# Designing a minibinder against an Agromyces DUF3806 domain-containing protein

Target sequence: MPLFGNRSRSALPPLAELVEQEREWIDAHLDLVEGTGTDVADADQVRGLYEHWAGRWKRINPPERSDPRTRINALGVALGEHLVRCTSLEWRITTDEYRPELVVINPRSRTMLSPVQLVEQNWLAEKPGTFITEVVEVERARNPAKGRRGRP

Starting binder sequence: SILEKMKEIVEEVKDNPDLSDEELQELQKEFFELFDKSNDNDEVIFELFQELKGYIEENEESR

Predicted structure:
Amino acid sequence: MPLFGNRSRSALPPLAELVEQEREWIDAHLDLVEGTGTDVADADQVRGLYEHWAGRWKRINPPERSDPRTRINALGVALGEHLVRCTSLEWRITTDEYRPELVVINPRSRTMLSPVQLVEQNWLAEKPGTFITEVVEVERARNPAKGRRGRP
Amino acid sequence: SILEKMKEIVEEVKDNPDLSDEELQELQKEFFELFDKSNDNDEVIFELFQELKGYIEENEESR
Repeated sequence: MPLFGNRSRSALPPLAELVEQEREWIDAHLDLVEGTGTDVADADQVRGLYEHWAGRWKRINPPERSDPRTRINALGVALGEHLVRCTSLEWRITTDEYRPELVVINPRSRTMLSPVQLVEQNWLAEKPGTFITEVVEVERARNPAKGRRGRP
Repeated sequence: SILEKMKEIVEEVKDNPDLSDEELQELQKEFFELFDKSNDNDEVIFELFQELKGYIEENEESR
């Protein structure tokens, strides 16, 4: 399977705007992240939360590890929301997959990133949180935010 | 036991529609602290959190 975070493909999956339920799901996970004292606007704090949670999880013996689904989701949502706030990327949801997935996309270039799956892949591979600050730097350069005066 | 404490917080908000805004904030703070300490990171915790948010909204509407 191709890695998520692909910049562009000739055939993206069908995508839709978020509806109220999906926005509420995002907001609930942002609330969990910010409830820990983490500022989503600060990529270093999001990385720090990843390193705190994933570091603790990997020190637990594998048969005793709990399912990290909610923490992975929360970190992925925090990363995605950070990107939406500081780049031209926008939230969308895939519509024709077995399990719908939240993605951020540049609607002009049609490049796509799945922040939850990116966090999951790095978490399960026991990677440090450096990918978080790196992807923010890369996406700020690739998909610069539009000026505030230029927004409709 | 951390999960049990989180469930107790949700039940307290559910069962006490007259909690003040300050009491609700303290219960939410406690819920977040328990979440951060917990090793139980499955969908059960997220479902509890969604229930908590729903009961808080009902409490604020009930006057």

All structures and outcomes here are a model's predictions, and none has been tested by experiment.

1. What happens when the binder's N changes to D at position 39, in the loop between helices 2 and 3? Result: The mutant ranks about level with the parent sequence, which stays. Like N39, D39 makes a backbone hydrogen bond with target S66. It adds a salt bridge to target R56 and contact with I60, without evident benefit.

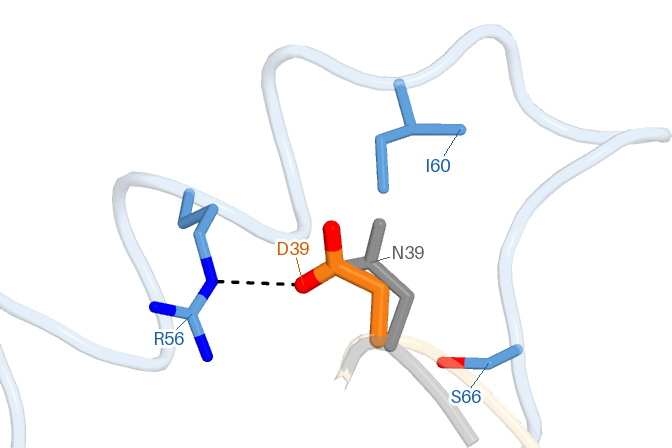
N to D at binder position 39, with the old side chain gray, the new one orange, and target R56, I60 and S66 blue. Here and below, any dashes link polar atoms that lie close in one sampled model; some don't hold up in repeat predictions, and the text doesn't count them.

2. How does D to Q at position 42, in binder helix 3, fare? Result: It ranks worse and is dropped. Q42 keeps the backbone hydrogen bond with target T70 but leans on T70 instead of D67, while binder D36 gains a backbone bond with target R71. The longer, neutral side chain may suit this spot less well.

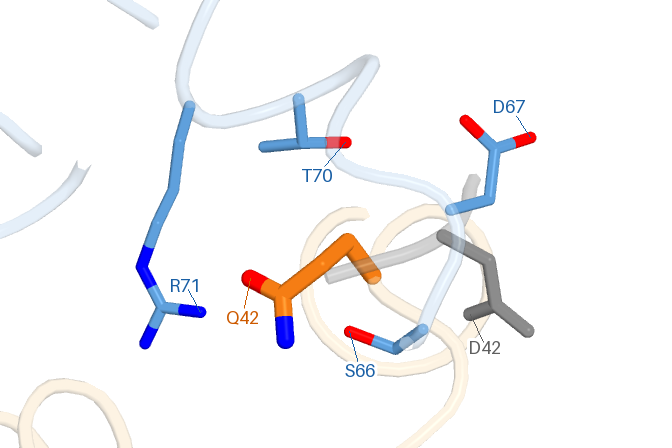
D to Q at position 42, with target S66, D67, T70 and R71.

3. What does Q to V at position 50, in binder helix 3, do? Result: The change is predicted to boost binding, and this mutant becomes the parent sequence. Neither residue touches the target consistently, but binder K53 now rests against target A28. Any effect is probably indirect, perhaps through how the helix sits.

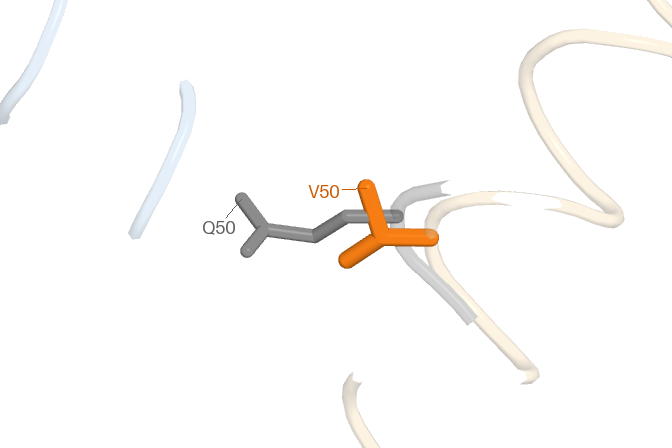
Q to V at position 50, with no target residue near enough to draw.

4. Does E to Q at position 43, in binder helix 3, matter? Result: Predicted affinity is about the same, so the parent sequence stands. Both side chains only graze target T70, suggesting that the charge contributes little.

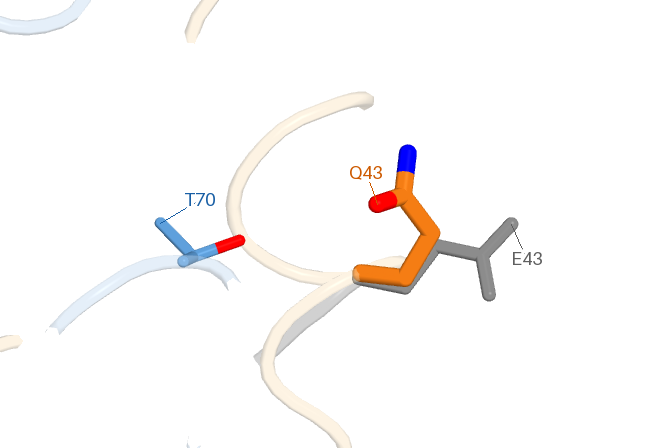
E to Q at position 43, with target T70.

5. What follows from F to I at position 49, in binder helix 3? Result: The mutant is far less likely to bind, by the model, and is discarded. F49 lies across target A28, D31 and L32, whereas I49 reaches only L32. Binder K53 also loses target A28. A compact, branched side chain apparently cannot cover this helical surface as the ring does.

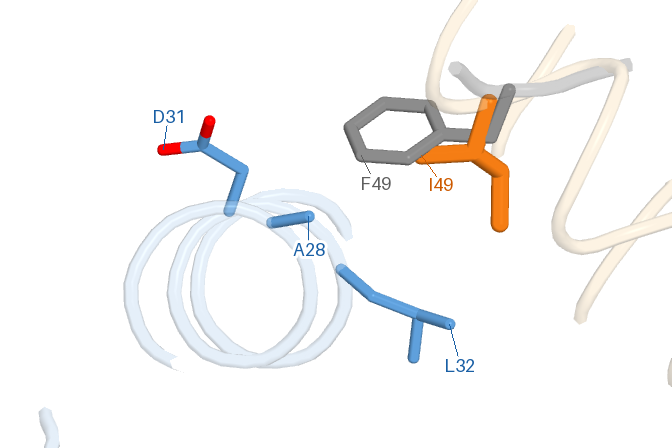
F to I at position 49, with target A28, D31 and L32.

6. How about S to L at position 38, in the binder's loop? Result: The ranking hardly moves, and the parent sequence remains. The backbone hydrogen bonds with target R56 and R71 survive the swap. Other shifts may offset each other: binder N39 gains a hydrogen bond to target R56, for instance, while binder D36 loses its bond to target W53.

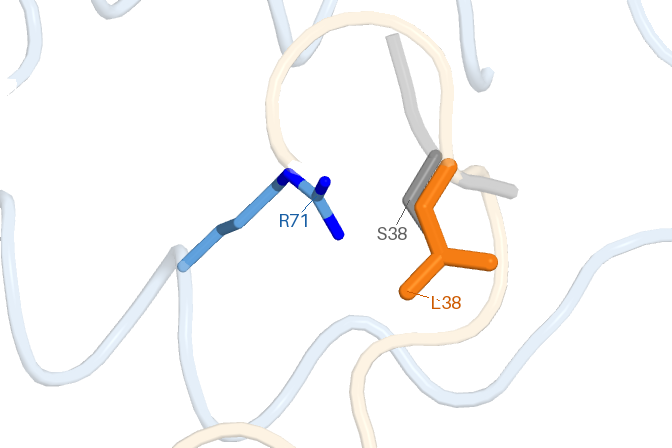
S to L at position 38, with target R71.

7. What is the effect of K to E at position 37, in binder helix 2? Result: Predicted binding is essentially unchanged, and the change is not kept. Either residue only brushes target R56, which may be why reversing the charge brings no advantage. Binder S38 loses its backbone bond with that arginine.

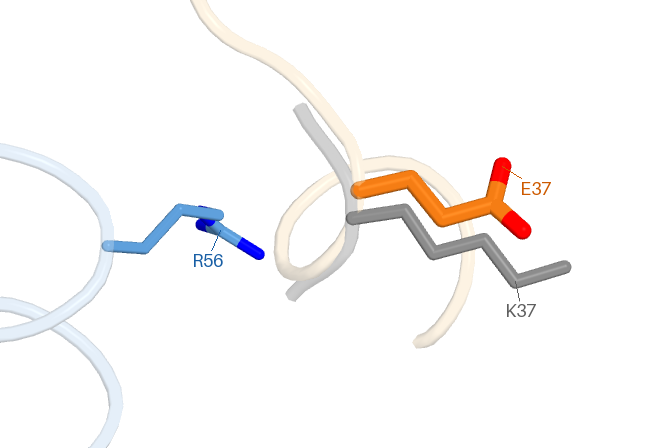
K to E at position 37, with target R56.

8. Where does E to L at position 43 leave the binder? Result: It ranks much like the parent sequence, which is retained. E43 skims target T70, while L43 settles against R69. Binder F35 also gains contact with target T70, and binder N39 bonds to the target's E64 backbone. With E, Q and L ranking alike, this position seems permissive.

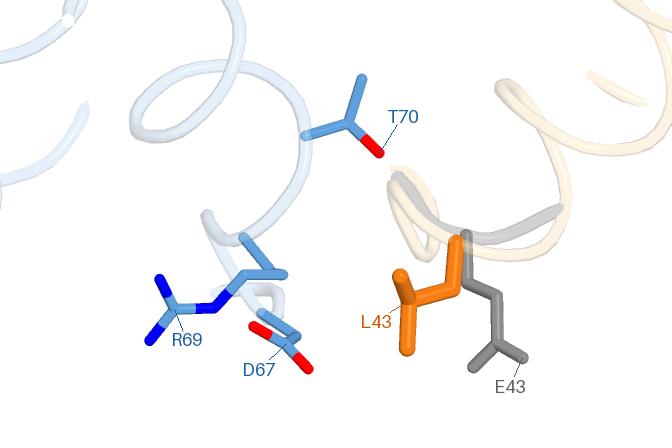
E to L at position 43, with target D67, R69 and T70.

9. What comes of F to V at position 35, in binder helix 2? Result: Predicted affinity is far lower, and the mutant is dropped. F35 nestles against target L32, T36, W53 and R71, but V35 keeps only the backbone hydrogen bond with R71. Binder S38 loses its backbone bonds with target R56 and R71 too. Valine is probably too small to fill the ring's place.

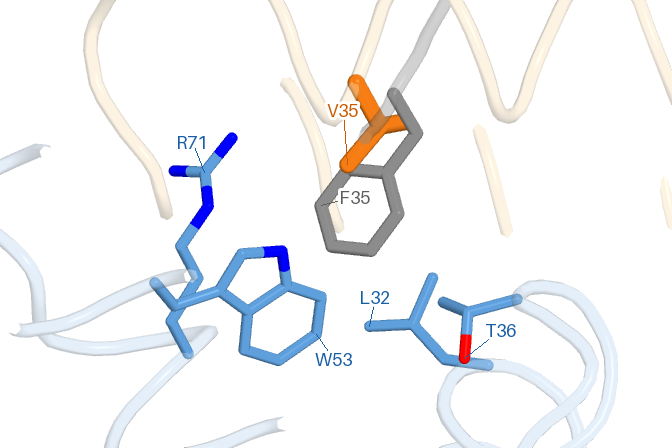
F to V at position 35, with target L32, T36, W53 and R71.

10. How does the model treat F to L at position 46, in binder helix 3? Result: The mutant ranks far worse and is set aside. F46 presses against target A28, H29, L32 and T70, which L46 scarcely reaches. Binder F49 and K53 also lose target A28. Being hydrophobic seems insufficient here without the ring's size and shape.

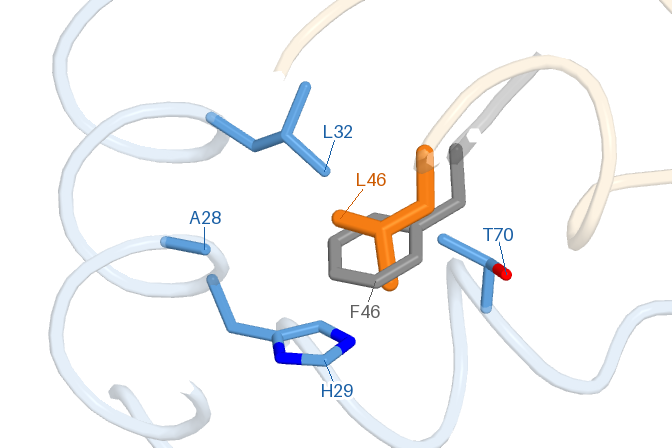
F to L at position 46, with target A28, H29, L32 and T70.

11. What happens with D to L at position 36, in binder helix 2? Result: This change is predicted to diminish binding sharply, so the parent sequence stays. D36 hydrogen-bonds to target H52 and W53. L36 keeps the backbone bond with target R56 and lies against T36 and W53, but its side chain cannot form hydrogen bonds. Nonpolar contact appears to be a poor substitute.

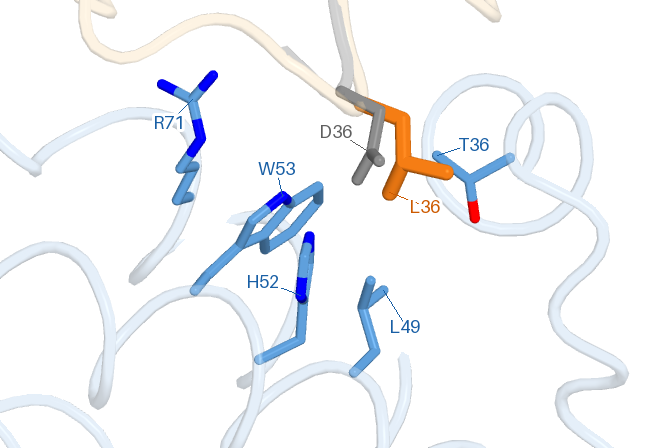
D to L at position 36, with target T36, L49, H52, W53 and R71.

12. What about F to K at binder position 35? Result: By the model, the mutant is much less likely to bind, and it is not carried forward. No reliable bound arrangement emerges, so its contacts cannot be compared. A flexible, positive side chain plausibly fits badly where the ring meets target L32, W53 and the positive R71.

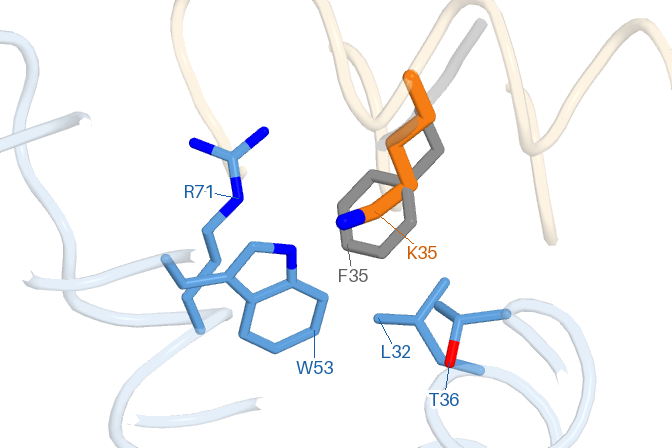
F to K at position 35, with target L32, T36, W53 and R71.

13. How does D to E at binder position 36 compare? Result: The two rank about equally, leaving the parent sequence in place. E36 preserves the hydrogen bonds to target H52 and W53 and the backbone bond with R56, and adds a salt bridge to R56. Set beside the leucine mutant, this suggests that the carboxylate matters more than its exact reach.

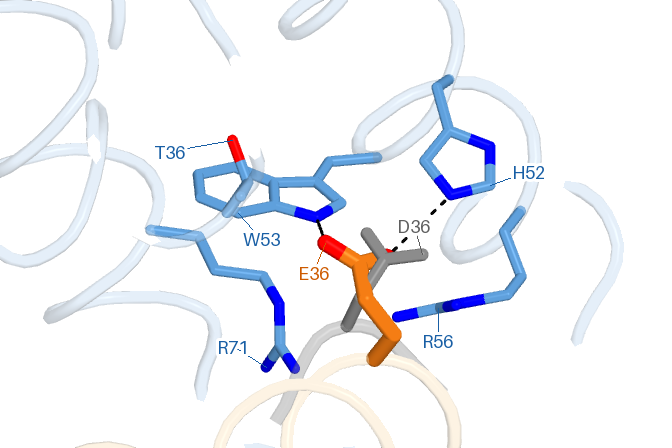
D to E at position 36, with target T36, H52, W53, R56 and R71.

14. What does D to Q at position 42 do now that the binder carries V50? Result: Again it ranks worse and is dropped. In this parent sequence, D42 sits against target D67, P68, T70 and R71, hydrogen-bonds to the T70 and R71 backbone, and forms a salt bridge with R71. Q42 retains only a backbone bond with T70, so extra length, lost charge or both could be responsible.

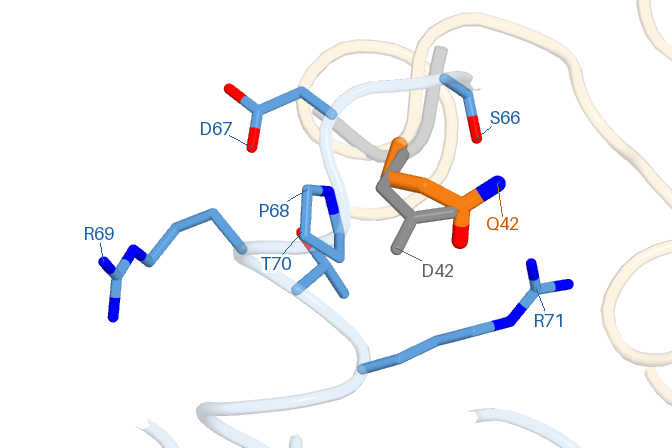
D to Q at position 42, with target S66 through R71.

15. And D to N at binder position 42? Result: Predicted affinity is lower, and D42 stays. N42 is similar in size, still contacts target D67, P68 and T70, and hydrogen-bonds to R71 and the D67 backbone. However, the salt bridge and the side chain's bonds to the T70 and R71 backbone are gone. The negative charge itself seems to count.

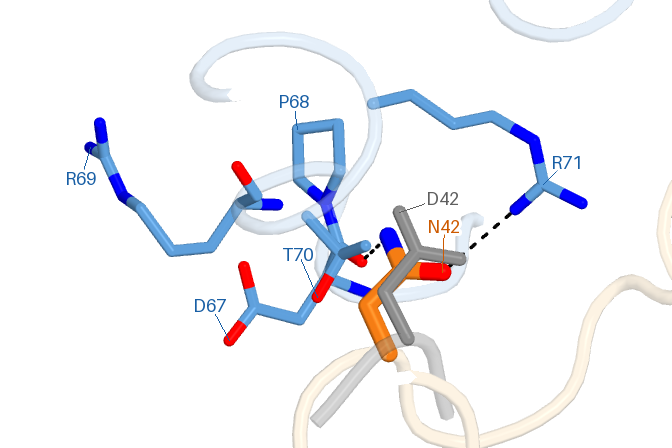
D to N at position 42, with target D67 through R71.

16. Does S to A at binder position 38 make a difference? Result: The model finds binding about equally likely, and the parent sequence is kept. A38 holds the backbone bond with target R71 but loses the one with R56. Since leucine is tolerated too, the serine hydroxyl looks dispensable.

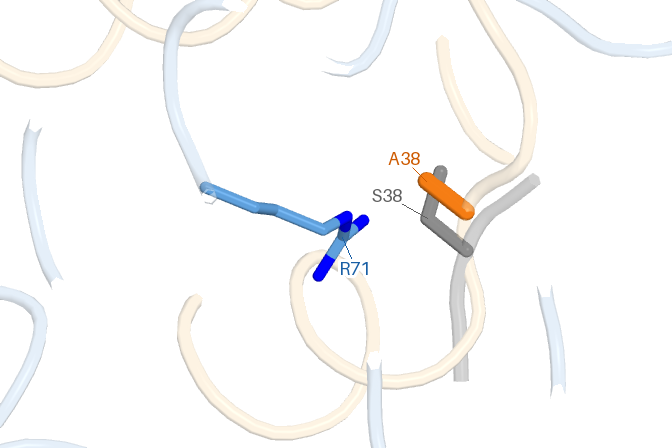
S to A at position 38, with target R71.

17. What is the outcome of D to K at binder position 42? Result: The mutant ranks far worse and is discarded. The hydrogen bonds and salt bridge of D42 vanish, and K42 only grazes target D67 and T70. Binder N41 picks up contacts with target P68, T70 and R71, evidently without compensating. A long, positive side chain is probably unwelcome beside R71.

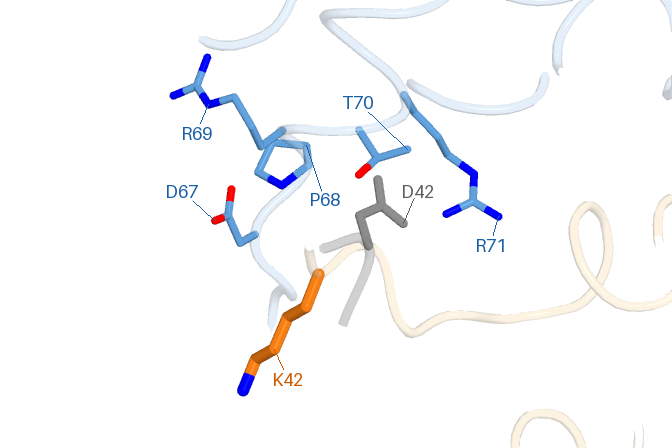
D to K at position 42, with target D67 through R71.

18. How does F to M at position 32, in binder helix 2, turn out? Result: Predicted affinity is higher, and the mutant becomes the parent sequence. M32 keeps the ring's contacts with target L32 and G35 and also reaches T36, perhaps because a flexible chain follows the surface more closely. Binder N39 and D40 gain hydrogen bonds with target E64 and S66, respectively, while binder F49 and K53 lose target A28.

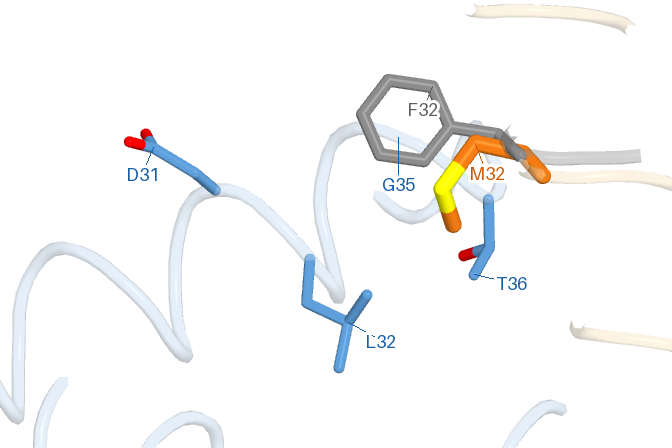
F to M at position 32, with target D31, L32, G35 and T36.

The best design overall carries Q to V at position 50 and F to M at position 32. It ranks far better than the starting binder, and its interface is predicted with confidence.

Final binder sequence: SILEKMKEIVEEVKDNPDLSDEELQELQKEFMELFDKSNDNDEVIFELFVELKGYIEENEESR

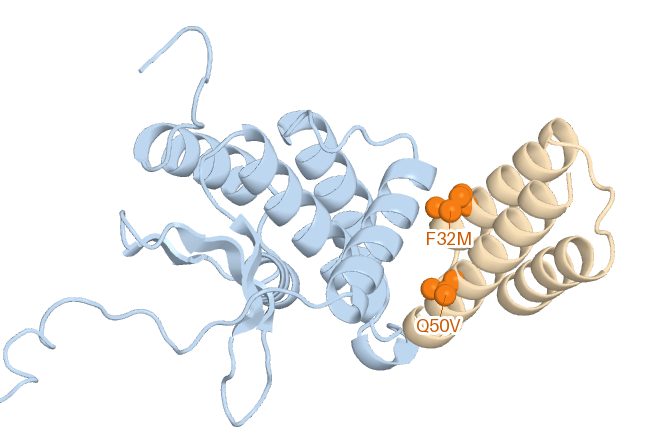
The final complex, with the target pale blue, the binder pale orange and the changed side chains as orange spheres.

So what does this target want? The predictions favor large aromatic side chains at binder positions 35, 46 and 49. These surround target L32, with F35 extending to W53 and R71, F46 to A28, H29 and T70, and F49 to D31. At binder position 32 they prefer methionine to phenylalanine. At 50 they prefer valine to glutamine, although neither makes steady contact.

They also favor acidic side chains at binder positions 36 and 42: D or E at 36, facing target H52, W53 and R56, and D at 42, against the target's T70 backbone and R71. Binder K53 forms a salt bridge with target D31, but is never varied. Binder positions 37, 38, 39 and 43 tolerate the changes tried, with no gain even where contacts are added.

By the model, the things to avoid are smaller aliphatic residues in place of the rings at 35, 46 and 49, lysine at 35 or 42, leucine at 36, and neutral amides at 42.